The target is a DUF4399 domain-containing protein from Actinomycetes.

Target sequence: MVPLPSQPPPSLVVDAPLPDQLAMGLVVLRYRAENLRIVPVYGPAALDVSPRIGHIHVTVDDAAWHWADGSGEPLIIQSLPPGPHKVWIGLADPTHKILDQKTVNFVVPVHNGHH

Starting nanobody, numbered sequentially like the target: QVKLQQSGGGLVQPGGSLRLSCAASESDFSLGALGWYRQAPGNQRELVATINWIDKTKYADSVKGRFTISRDNAKNTVYLQMNNLEPGDTAVYYCNLIIAPSPTRRTDYWGQGTQVTVSS

All structures and binding changes described here are computed predictions, not experimental observations.

How do P103→F and R105→V, both in the nanobody's CDR3, affect the starting design?

Result: This mutant is predicted to bind more tightly and becomes the running best. P103 touched only the target's W67, whereas F103 also reaches V60, W65 and I77. Position 105 makes no lasting contact either way. An aromatic ring covering this hydrophobic patch probably explains the gain, though the substitutions are not tested separately.

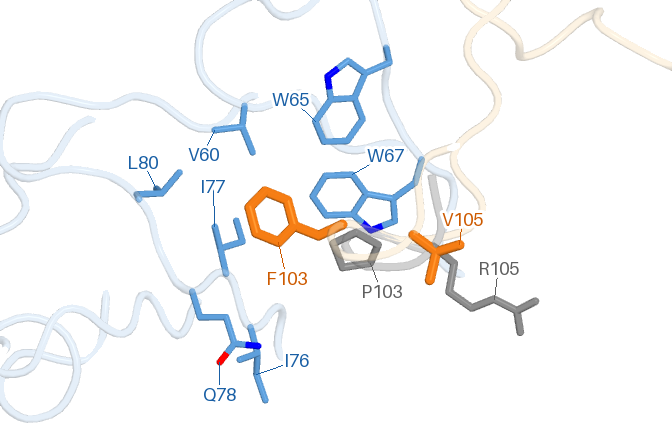
P103→F and R105→V near target V60, W65, W67 and I77, with old side chains gray, new ones orange and target residues blue. Throughout, dashed lines are the polar contacts of just the one model drawn; some don't hold up in repeat predictions, and the text doesn't count them.

What follows from A100→Q and F103→L in CDR3?

Result: Predicted binding is much weaker, and the model cannot place the nanobody reliably. In the running best, A100 lies against target W65 and F103 covers the hydrophobic patch. Crowding by glutamine or loss of the ring could be responsible.

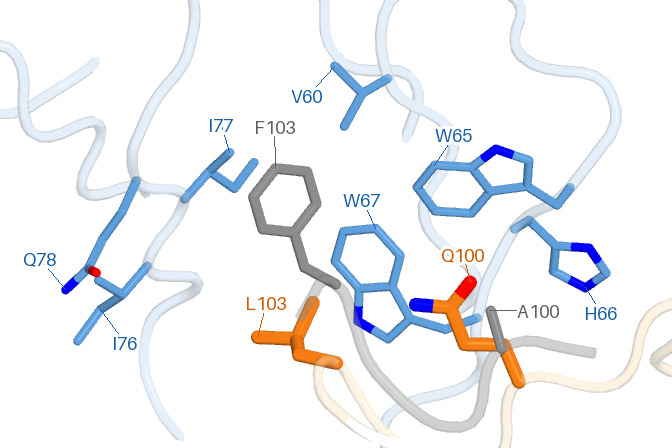
F103→L and A100→Q near target V60, W65, W67 and I77.

Suppose W53→F in CDR2 is paired with A100→L in CDR3?

Result: The calculation strongly disfavors the pair and finds no dependable pose. The binder's W53 normally rests against target H57, H66, W88 and I98. Phenylalanine offers less surface there, while leucine adds bulk beside target W65; either might matter.

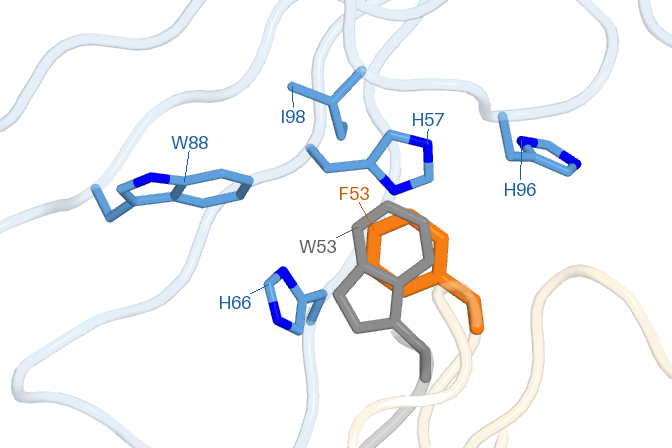
W53→F near target H57, H66, W88 and I98.

What does I98→G in the binder's CDR3 do alone?

Result: The mutant is expected to be a far weaker binder, with no trustworthy pose. The isoleucine leaned on target W65. Glycine removes that hydrophobic side chain and frees the backbone, so both packing and loop shape may suffer.

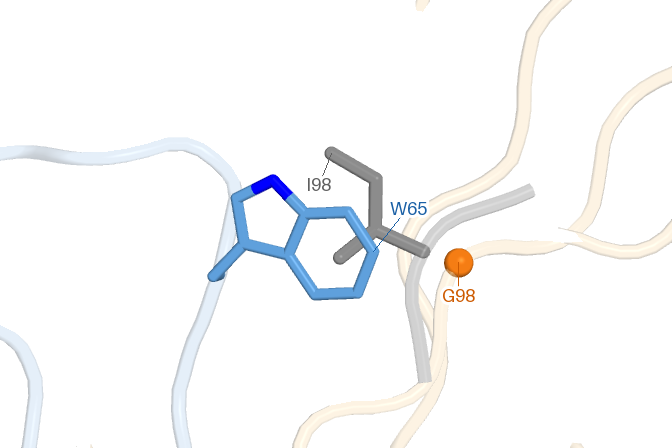
The binder's I98→G beside target W65.

How does L31→I in CDR1 fare alongside F103→V?

Result: It is predicted to bind much more weakly, and its placement is uncertain. The binder's L31 touched target H96 and made a backbone hydrogen bond to H66. Isoleucine branches closer to the backbone, and valine is probably too short to span the patch under F103, but their effects cannot be separated.

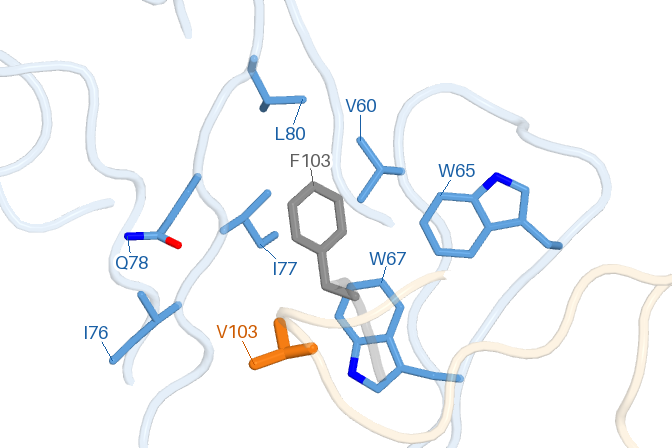
F103→V near target V60, W65, W67 and I77.

And L31→F together with F103→L?

Result: Predicted binding again falls sharply, leaving no reliable pose to inspect. The mutant adds a ring near target H96 and removes the one on V60, W65, W67 and I77. Loss of F103 is a recurring suspect, so this says little about position 31.

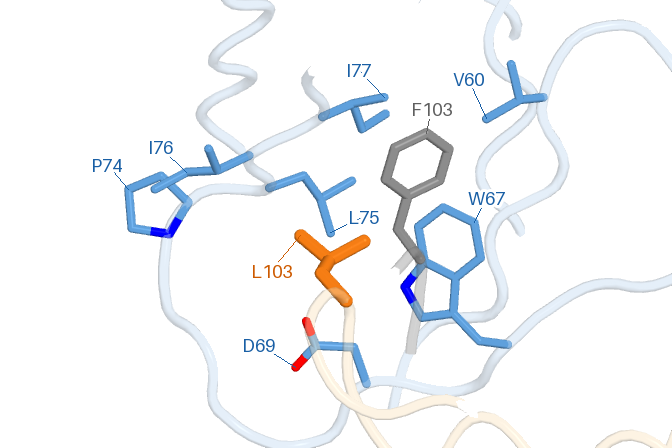
F103→L near target V60, W67, I76 and I77.

What is the effect of P101→R in CDR3?

Result: The calculation favors it, and R101 joins the running best. Both proline and arginine only graze target W67 and A68, so the contacts do not explain the gain. Releasing proline's constraint on the loop is one possibility.

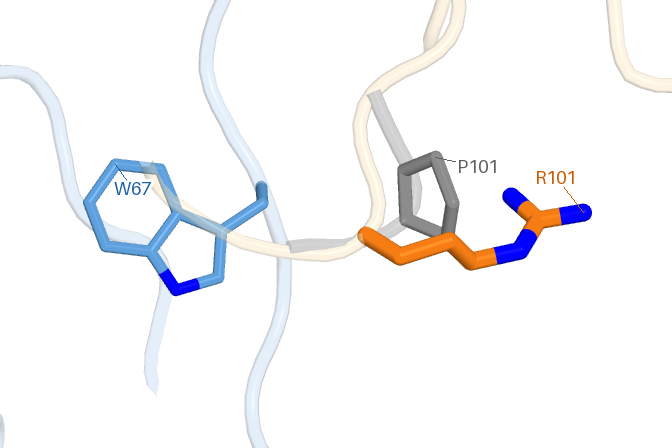
P101→R beside target W67.

What happens with the neighboring CDR2 substitutions N52→R and W53→T?

Result: This is expected to be a much weaker binder. R52 presses on target A64, which N52 only brushed, while the binder's A33 loses that contact. T53 hydrogen-bonds to target H66 but gives up H57, W88 and I98, the latter two passing to the binder's I54. These replacements apparently fall short of tryptophan's broad ring, though arginine may also carry a cost.

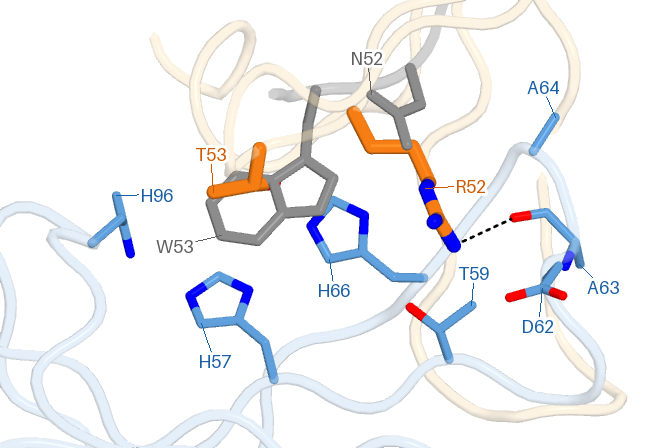
W53→T and N52→R near target H57, A64 and H66.

How about W53→F with F103→P, which restores the starting proline?

Result: Predicted binding is weaker. F53 keeps the tryptophan's target partners, but P103 retains only W67 from a patch that, in the running best, includes V60, W65, I77 and L80. The binder's A100 also leaves target W65, while its I54 and K58 gain W88 and D62, respectively. Reduced coverage at 103 is the likeliest cause, although F53 may contribute.

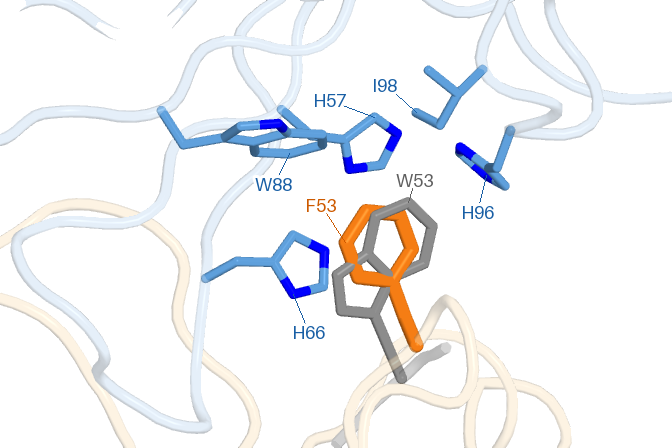
W53→F near target H57, H66, W88 and I98.

What does F103→L do by itself?

Result: The calculation strongly disfavors it. L103 still touches target V60, W65, W67 and L80 but loses I77, and the binder's N52 gains A64. Hydrophobicity alone seems insufficient, and a flat ring may suit the target's tryptophans better. The contacts do not explain why this drop exceeds that of the mutant with proline here.

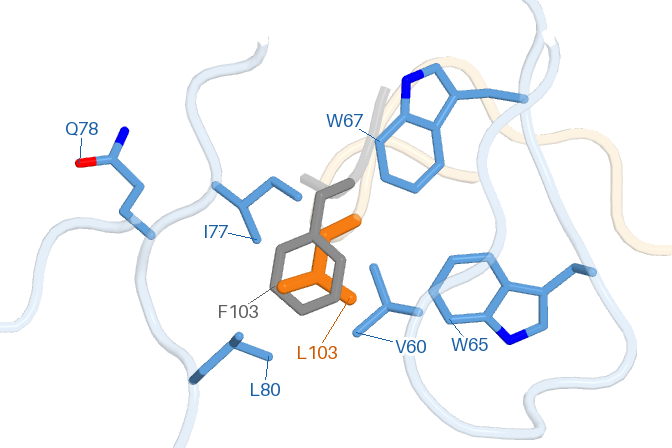
F103→L among target V60, W65, W67, I77 and L80.

What comes of the polar substitutions L31→E in CDR1 and A100→S in CDR3?

Result: The mutant is predicted to bind more weakly. In the running best, L31 touches only target H96; E31 keeps this and adds packing and hydrogen bonds with H66. The binder's N52 also gains target A64. However, S100 merely skims target W65, H66 and W67, where alanine sat against W65. That looser fit, or the cost of shielding polar groups from water, may outweigh the new bonds.

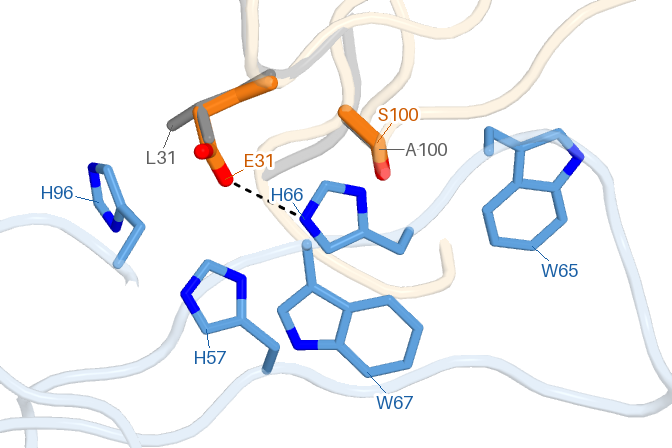
L31→E and A100→S near target W65, H66, W67 and H96.

Does L31→M alone make a difference?

Result: Predicted binding is essentially unchanged, and the running best keeps leucine. The flexible methionine reaches target H57 and H66 as well as H96, but the binder's A100 loses W65. The gains and the loss may cancel.

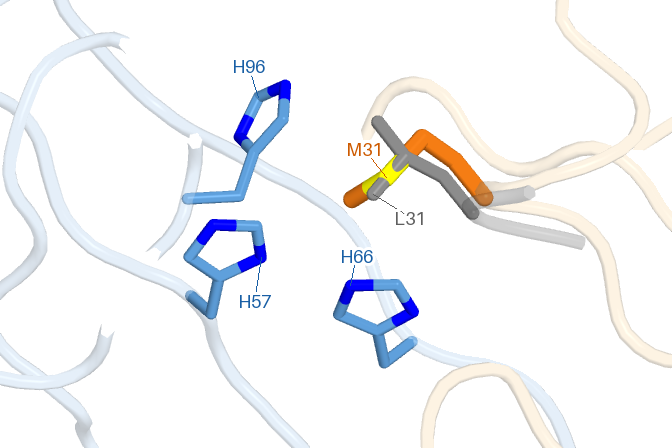
L31→M near target H57, H66 and H96.

What about G32→R in CDR1 with T104→H in CDR3?

Result: This mutant is expected to be a stronger binder and becomes the running best. T104 hardly reached target Q78, whereas H104 lies against it and hydrogen-bonds to its backbone. The binder's N52 also gains target A64. Position 32 has no persistent contact before or after, so histidine's polar ring is the more plausible contributor, though an indirect effect of R32 remains possible.

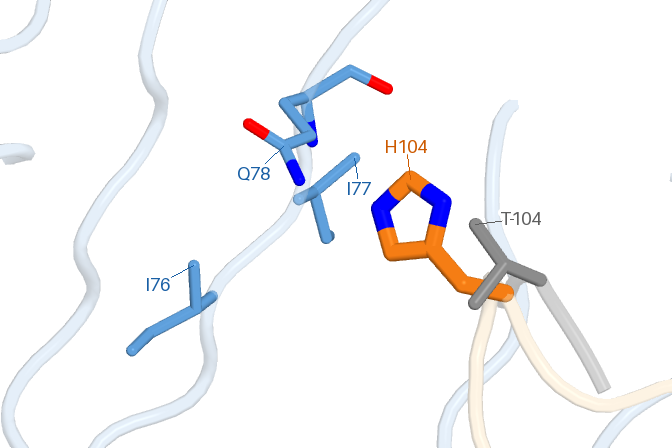
T104→H near target I76, I77 and Q78.

How does the calculation judge T107→Y in CDR3?

Result: It predicts about the same binding, so T107 stays. Neither side chain holds a contact with the target, which probably explains why the added ring makes little difference.

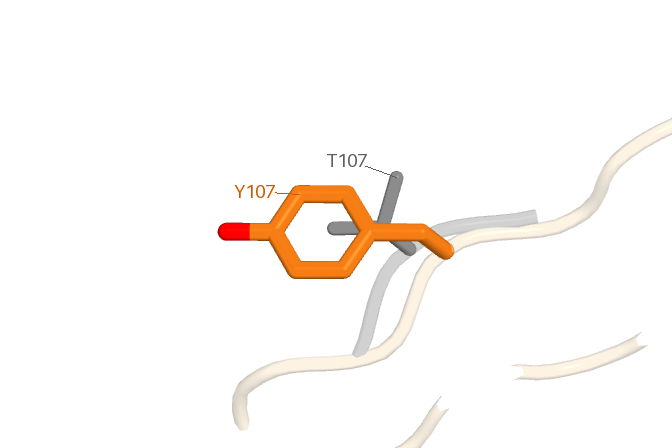
T107→Y, with no target residue close enough to be drawn.

What follows from W53→A and K58→H in CDR2?

Result: The pair is disfavored by the calculation. A53 only brushes target H57, H66 and H96, abandoning W88 and I98. H58 touches target A64 but lacks lysine's hydrogen bond to the D62 backbone. The pose shifts: the binder's S30 hydrogen-bonds to target H96, L31 meets Y42, and N52 trades A64 for a hydrogen bond to H66. These new contacts may only partly offset the losses.

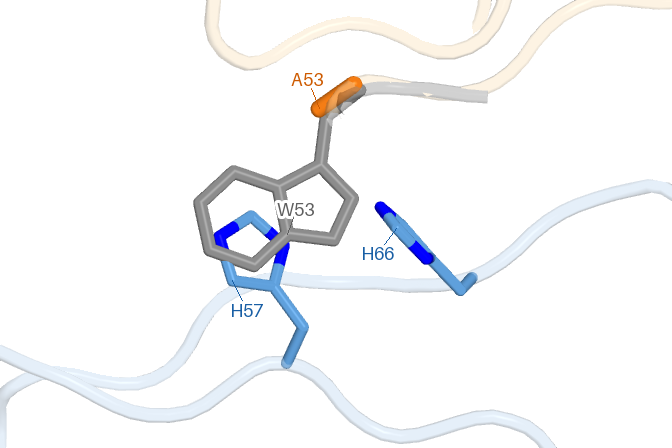
W53→A near target H57 and H66, with the old binder laid onto the new pose.

How do A100→L and R106→Y in CDR3 fare together?

Result: Predicted binding is far weaker, with no credible pose. Both original side chains lie against target W65, and bulkier replacements may crowd it. Every mutant that enlarges A100 has fared poorly in the calculation, but each also carries another substitution.

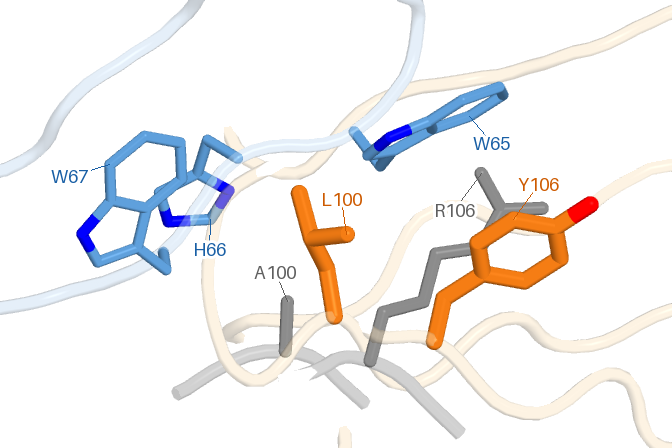
A100→L and R106→Y near target W65, H66 and W67.

The best design overall carries G32→R, P101→R, P103→F, T104→H and R105→V. It is predicted to bind much more tightly than the starting nanobody, with a confidently modelled interface.

Final sequence: QVKLQQSGGGLVQPGGSLRLSCAASESDFSLRALGWYRQAPGNQRELVATINWIDKTKYADSVKGRFTISRDNAKNTVYLQMNNLEPGDTAVYYCNLIIARSFHVRTDYWGQGTQVTVSS

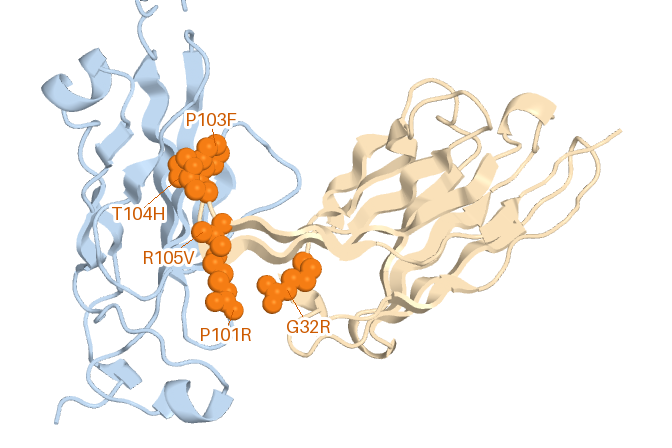
The final complex, with the target pale blue, the binder pale orange and side chains that differ from the start as orange spheres.

For this target, the predictions favor a binder that covers its aromatic and hydrophobic surfaces. The clearest preferences are phenylalanine at binder position 103, across target V60, W65, W67, I77 and L80, and a hydrophobic side chain such as isoleucine at 98, against target W65. The binder's A33, A100 and R106 also meet W65. A small residue at 100 and tryptophan at 53, against target H57, H66, W88 and I98, look preferable, though both were changed only in pairs.

Around this core, the favored design uses H104 and K58 to hydrogen-bond to the backbone of target Q78 and D62, respectively. Binder position 31, beside target H96, accepts leucine or methionine, and arginine is favored over proline at 101 despite little contact. The predictions argue against removing the ring at 103, placing glycine at 98, shrinking 53 or enlarging 100, and against assuming that extra hydrogen bonds will repay lost hydrophobic packing.